Biochemist: The target is a BolA family transcriptional regulator: MTYAERMRHKLTEGLAPARLEIEDDSNRHHGHAGSHPSGETHFTVRVVSEKFRGLGRVARQRLVYGLLKDELTERVHALALETKAPGE

The starting binder is a 115-residue nanobody: QLQLVESGGGLVQAGGSMRLSCAASRNIANYWPGWHRQAPGKQRELVAKIIVDLLLYADSVKGRFTISRDNTKNTVYLQMNSLKVEDTAVYYCAAYDTETKSEYWGQGTQVTVSS

Here is the predicted structure of the unmutated complex.
Amino acid sequence: MTYAERMRHKLTEGLAPARLEIEDDSNRHHGHAGSHPSGETHFTVRVVSEKFRGLGRVARQRLVYGLLKDELTERVHALALETKAPGE
Amino acid sequence: QLQLVESGGGLVQAGGSMRLSCAASRNIANYWPGWHRQAPGKQRELVAKIIVDLLLYADSVKGRFTISRDNTKNTVYLQMNSLKVEDTAVYYCAAYDTETKSEYWGQGTQVTVSS
């Protein structure tokens, strides 16, 4: 299972998102100190979930990053995040 | 733009302790600071990082190393206890800005653990 697939699974189960986009940005960073030969080190995640309603930016980050702590420890060096509640 | 400068490395005997410091040239409260290391002939690997208020550690250092920061000094620390020869590496401070996707790295500091 790829790290992108692992993250999609965990975010789907934890956030029940109305929309979820996971973009692997690793090719832009190959050869960088934080890169890995197999890639999957840099991602952009865009997620729309009702679970974000009423949460500020930091709280939304904690929710998402907490769900992905294994991936962020094991392989994902950098993860840019865009979070919205429906209608934002 | 952001400069990171590591200090505190050197020679230490196995079983010993050492504290690394990383001074940032400006406020990095909204960044993900971290420590990586590269031993000879190996790829650079994560040691520890701070993501918001989450502290993440590689399995090889868990329970022995502690990452922390002092926001008033724009400084990130790595306390290394119970050092092993396998911890010998160049240690790099890093900071990542998720908004601009910019990565910043220090020059590295050598840690050598002798048996």

How does it sit on the target?

Structural biologist: The structures and binding effects here are all computed predictions, not measurements. Numbering is sequential along each chain, not an antibody scheme.

The binder's CDR2 lies against the target helix carrying R62, Y65 and L72, with W32 of CDR1 alongside. CDR3 reaches the target's strands around H42, T44 and A80, while framework residues meet its loops at A33, P37 and H77. This design is our first baseline, and any mutant that improves on the baseline replaces it.

Biochemist: Does I51L in the binder impair binding?

Structural biologist: No, it is predicted to improve binding and is carried forward. Both side chains rest against the target's Y65 and L72. Nearby, binder W32 gains a hydrogen bond to Y65, while binder K49 loses one to the backbone of target H77. Leucine branches farther from the backbone, which may suit this helix better.

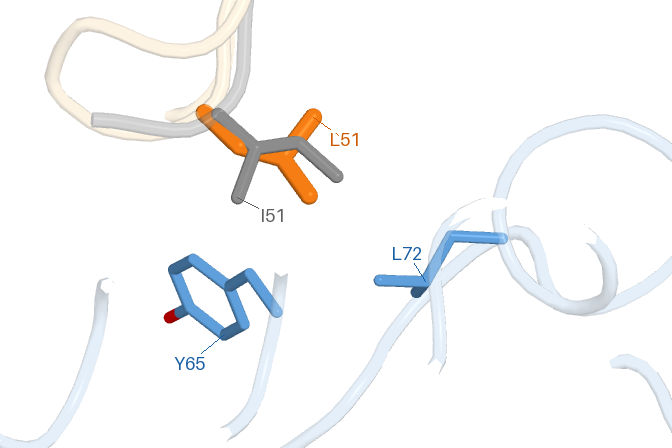
The I51L site, with the old side chain in gray, the new one in orange, and target Y65 and L72 in blue. Dashes in these pictures mark polar contacts in a single prediction; only those that persist from model to model count as bonds in the text.

Biochemist: What is the expected effect of D53Y?

Structural biologist: It is expected to diminish binding sharply. In CDR2, D53 lies against target R62 and forms a salt bridge with it. Tyrosine cannot be placed reliably, so its contacts are unknown, but losing the negative charge is a plausible cause.

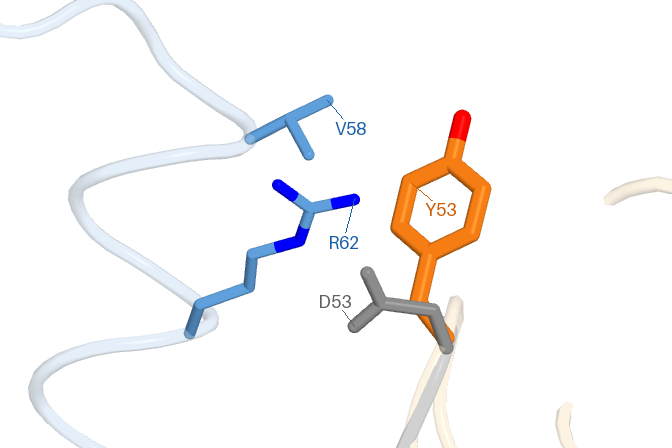
D53Y beside target V58 and R62.

Biochemist: Does D53H bind better or worse than the baseline?

Structural biologist: Worse, by prediction, though the drop is smaller than with tyrosine. Histidine's placement is also uncertain, and it likewise offers target R62 no negative charge. Aspartate stays.

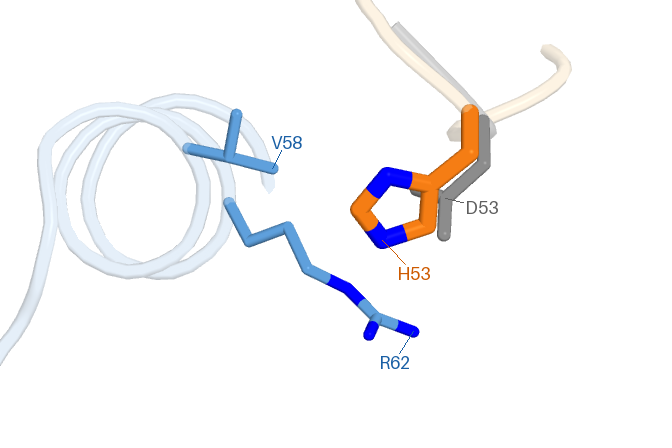
D53H beside target V58 and R62.

Biochemist: Does L56V/Y57W weaken binding?

Structural biologist: Yes, predicted binding is much weaker. In the baseline's CDR2, L56 leans on target L72, and Y57 only grazes target T73. Neither replacement has a dependable modelled position. Valine might fall short or tryptophan might crowd the site, but this mutant cannot separate the two.

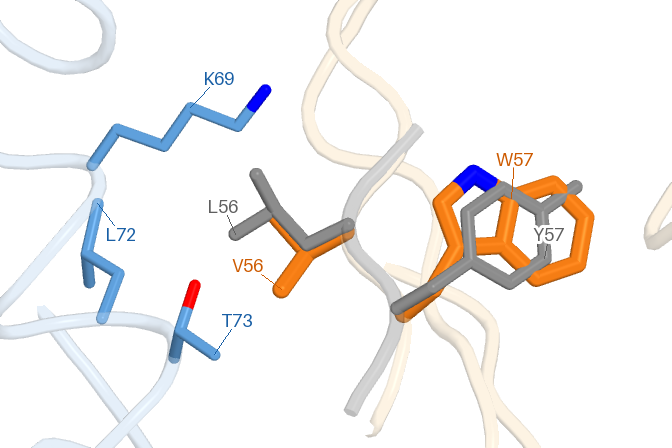
L56V/Y57W with target K69, L72 and T73.

Biochemist: What should I expect from D97S/E99D?

Structural biologist: Binding is expected to improve, and both CDR3 mutations join the baseline. Position 97 has no lasting target contact before or after, and position 99 keeps its salt bridge to target R57. Around them, binder Y96 gains contact with target L79, and binder T98 gains a hydrogen bond to the backbone of target L81.

There are apparent costs: binder W32 leaves target L72, A78 and L79, and binder K101 nears the similarly charged target R46. CDR3 may settle better along the strand overall, but neither mutation alone can take the credit.

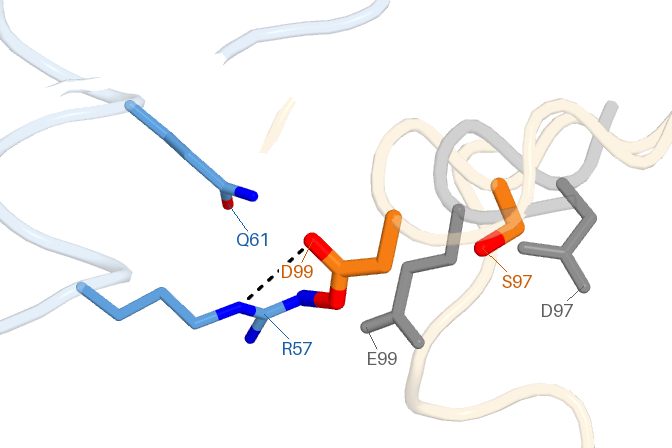
D97S/E99D with target R57 and Q61.

Biochemist: Is T98P better or worse than that baseline?

Structural biologist: Better; predicted binding improves, so proline is kept. Threonine hydrogen-bonds to the backbone of target L79 and L81, whereas proline holds L81 through a bond between the two backbones. Binder W32 also gains a hydrogen bond to target Q61, and binder L54 meets target R62 and K69. Proline restricts backbone motion and may steady CDR3 in a useful shape.

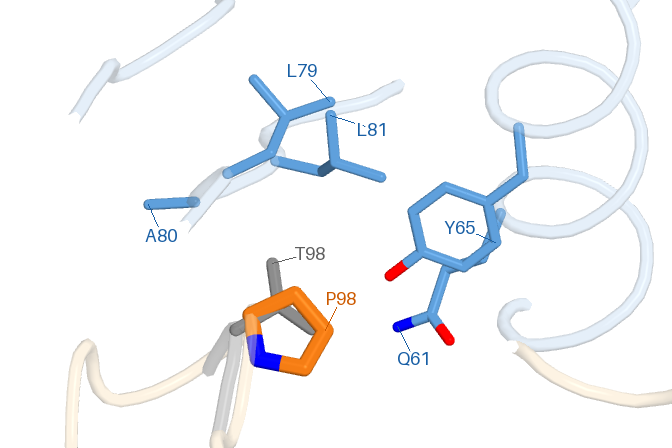
T98P with target Q61, Y65, L79, A80 and L81.

Biochemist: Does K49N impair binding?

Structural biologist: Yes, severely in the prediction. At the start of CDR2, K49 lies against target L72 and donates hydrogen bonds to the backbone of L72 and V76. Asparagine merely brushes target H77, and binder V52 loses contact with target V58 and R62. Asparagine can donate hydrogen bonds too, but it is probably too short to reach those carbonyls.

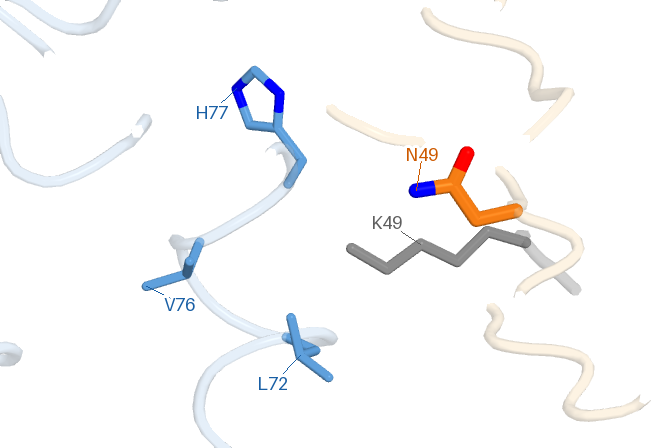
K49N with target L72, V76 and H77.

Biochemist: How is V52L expected to affect binding?

Structural biologist: It is expected to diminish it. This CDR2 valine nestles against target V58, R62 and Y65. Leucine keeps those partners and adds Q61, but binder W32 loses its bond to Q61, and binder L54 comes away from target R62 and K69. The larger side chain seems to gain contact at its neighbours' expense.

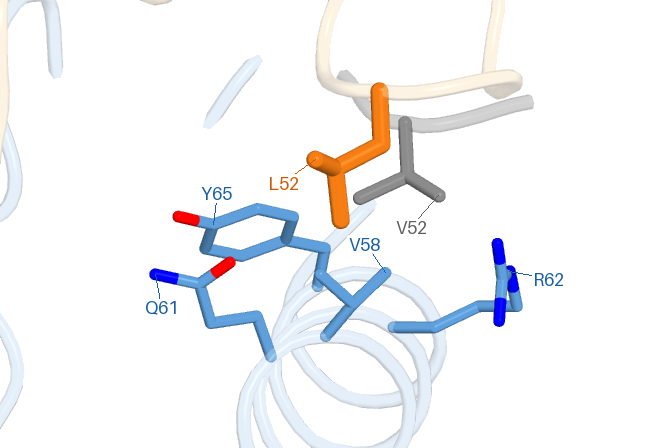
V52L among target V58, Q61, R62 and Y65.

Biochemist: Would L56Y bind better or worse?

Structural biologist: Worse; computed binding drops. Tyrosine preserves leucine's packing against target K69 and L72 and adds a hydrogen bond to the backbone of target Y65. However, binder W32 loses its own bond to Y65, and binder L54 loses K69. The new bond apparently does not repay the disturbance from the ring.

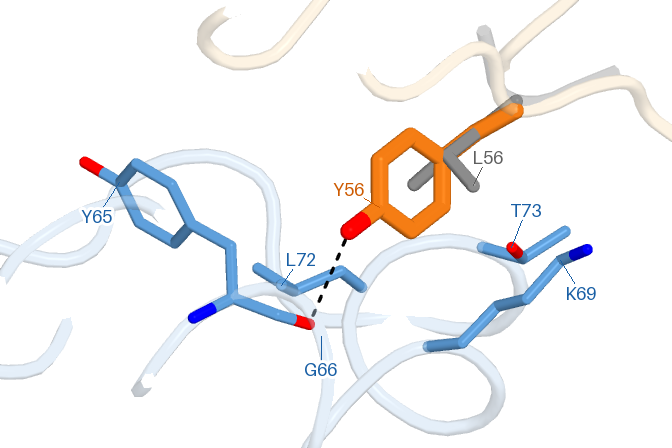
L56Y with target Y65, G66, K69, L72 and T73.

Biochemist: Does N30D weaken binding?

Structural biologist: No, predicted binding is about the same, and the baseline stands. Either side chain at this CDR1 position only skims target R57. An acid might attract that arginine, but no salt bridge appears.

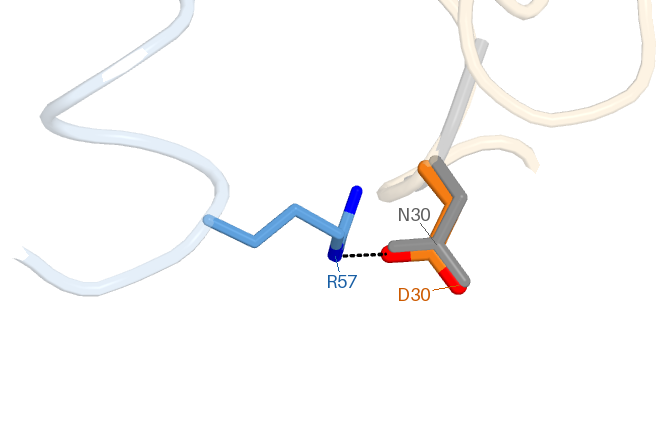
N30D near target R57.

Biochemist: What is the expected effect of K101A?

Structural biologist: A large loss of binding is expected. In CDR3, K101 forms a salt bridge with target D25, hydrogen-bonds to T44, and lies across T44 and A80. Alanine retains only a faint contact with A80. It removes a positive charge near target R28 and R46, but any relief seems small beside the lost interactions.

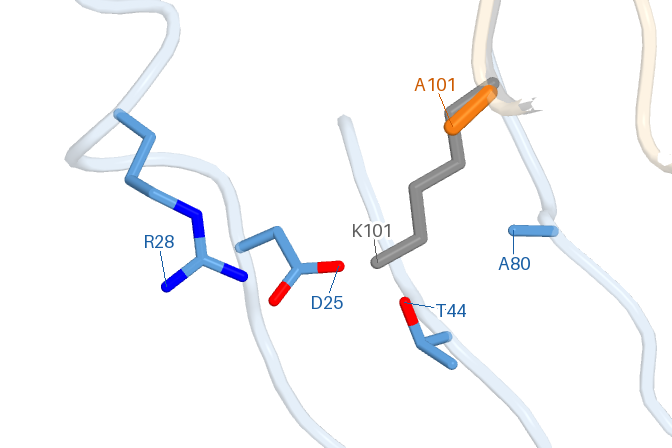
K101A with target D25, R28, T44 and A80.

Biochemist: Is N30G better or worse than the baseline?

Structural biologist: Neither; it is predicted to bind about equally, so asparagine stays. Glycine gives up the marginal contact with target R57, while binder P98 gains packing against target L81. Together with N30D, this suggests that the side chain at 30 contributes little.

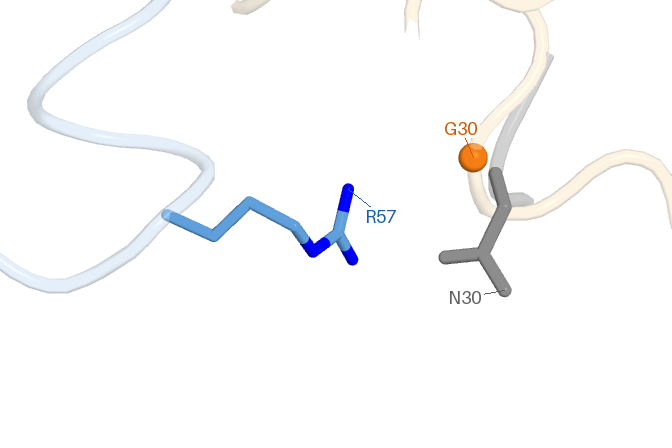
N30G near target R57.

Biochemist: Does D53Y impair binding on the present baseline?

Structural biologist: Yes, the predicted loss is again large. This time tyrosine does lie against target R62, but without aspartate's salt bridge, and binder W32 loses its hydrogen bonds to target Q61 and Y65. Touching the arginine appears to be no substitute for pairing with its charge.

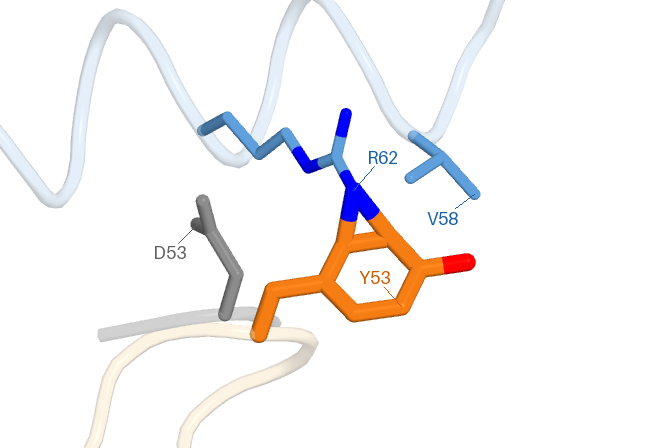
D53Y with target V58 and R62.

Biochemist: What should I expect from D99E?

Structural biologist: Essentially no effect on predicted binding, so D99 remains. Both acids lie against target R57 and form a salt bridge with it, although glutamate lacks aspartate's hydrogen bond to target Q61. This hints that D97S matters more in the earlier pair, but proline now sits between them, so the comparison is indirect.

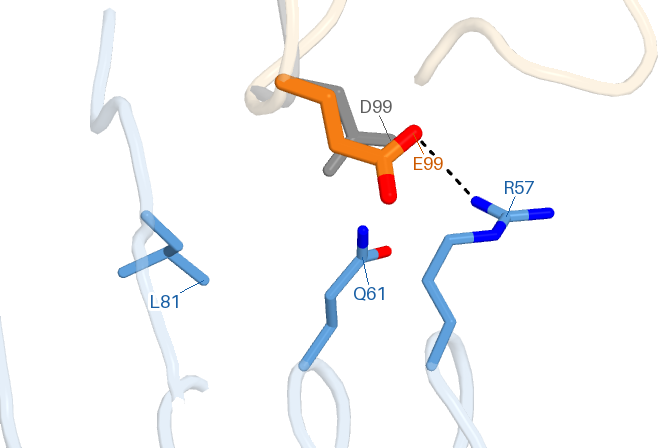
D99E with target R57, Q61 and L81.

Biochemist: Does E103D bind better or worse?

Structural biologist: Much worse, by prediction. In CDR3, E103 hydrogen-bonds to target H42 and H77. Aspartate keeps both bonds, adds one to target H29 and packs against H42, so the local contacts do not explain the drop. Farther off, binder W32 loses target Q61, and binder V52 loses target V58 and R62. The shorter acid may pull the binder into a poorer overall fit.

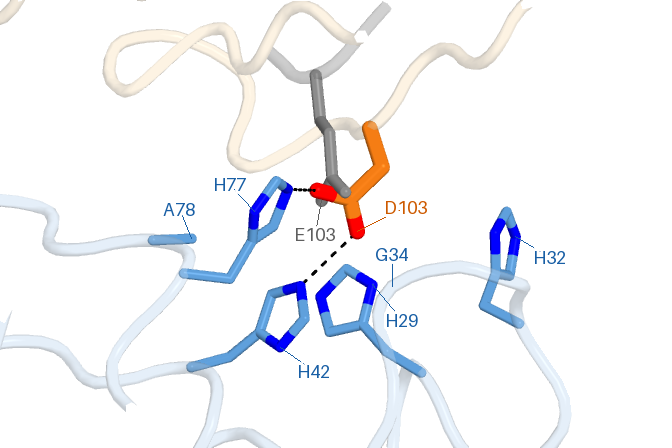
E103D with target residues including H29, H42 and H77.

Biochemist: Does L51I/D99E impair binding?

Structural biologist: Yes, computed binding falls steeply. Isoleucine still touches target Y65 and L72, and glutamate still pairs with target R57, though without packing against it. Binder W32, however, trades its hydrogen bonds to target Q61 and Y65 for contact with L72, A78 and L79. Since D99E alone changes little, L51I is the likely cause, in agreement with the I51L result.

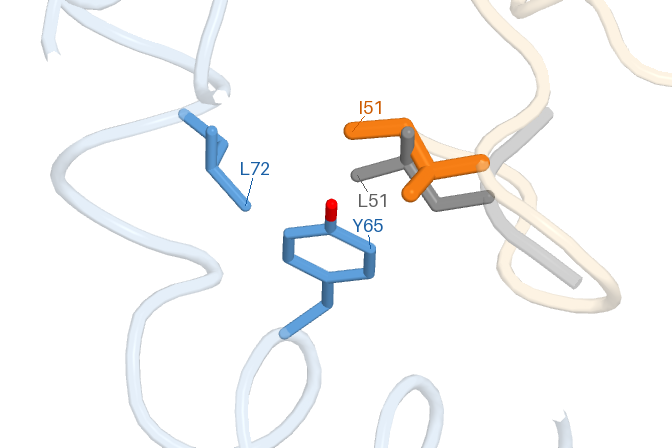
The L51I mutation beside target Y65 and L72.

Biochemist: How is N30D/W32Q expected to affect binding?

Structural biologist: It is expected to diminish it. Position 30 loses its slight contact with target R57. Glutamine at 32 keeps a hydrogen bond to target Y65, but lacks tryptophan's packing there and its bond to target Q61. Binder L54 also slips off target R62 and K69. As N30D alone is about neutral, the missing aromatic ring is the likelier explanation.

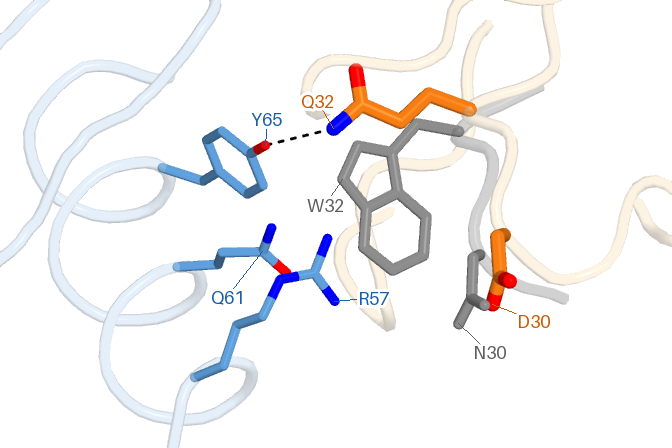
N30D/W32Q with target R57, Q61 and Y65.

Biochemist: Which design ranks best overall?

Structural biologist: The one carrying I51L/D97S/T98P/E99D. It is predicted to bind far better than the start, and its interface is modelled with confidence.

Its sequence is: QLQLVESGGGLVQAGGSMRLSCAASRNIANYWPGWHRQAPGKQRELVAKILVDLLLYADSVKGRFTISRDNTKNTVYLQMNSLKVEDTAVYYCAAYSPDTKSEYWGQGTQVTVSS

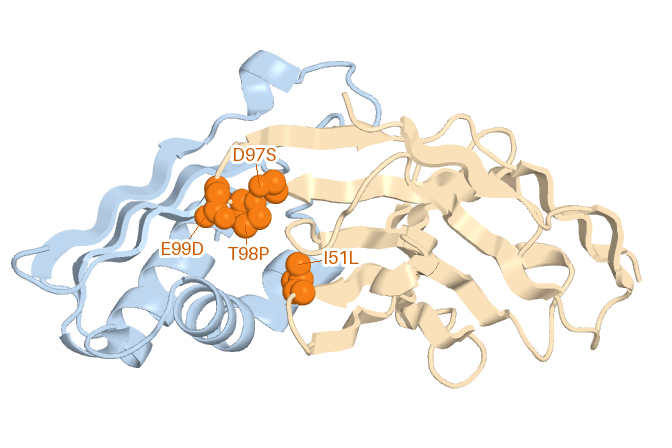
The whole final complex, with the target in pale blue, the binder in pale orange, and side chains that differ from the start as orange spheres.

Biochemist: So what does this target want from a binder?

Structural biologist: Along the target helix, the predictions favor closely fitted hydrophobic side chains: the binder's L51, V52, L54 and L56, with W32 supplying both a ring and hydrogen bonds. They also favor a long donor, K49, to reach the target backbone, and an acid, D53, opposite target R62.

In CDR3, they favor proline at 98 beside the target strand, with serine at 97 as its neighbour, lysine at 101 for target D25 and T44, and glutamate at 103 for target H42 and H77. Either acid at 99 can serve target R57, and binder position 30 tolerates both replacements tried.

They argue against removing the charge at 53, shortening 49, 101 or 103, enlarging 52 or 56, returning to isoleucine at 51, or giving up the ring at 32. An added contact can come with losses elsewhere, so judge each mutation by the predicted fit of the whole interface.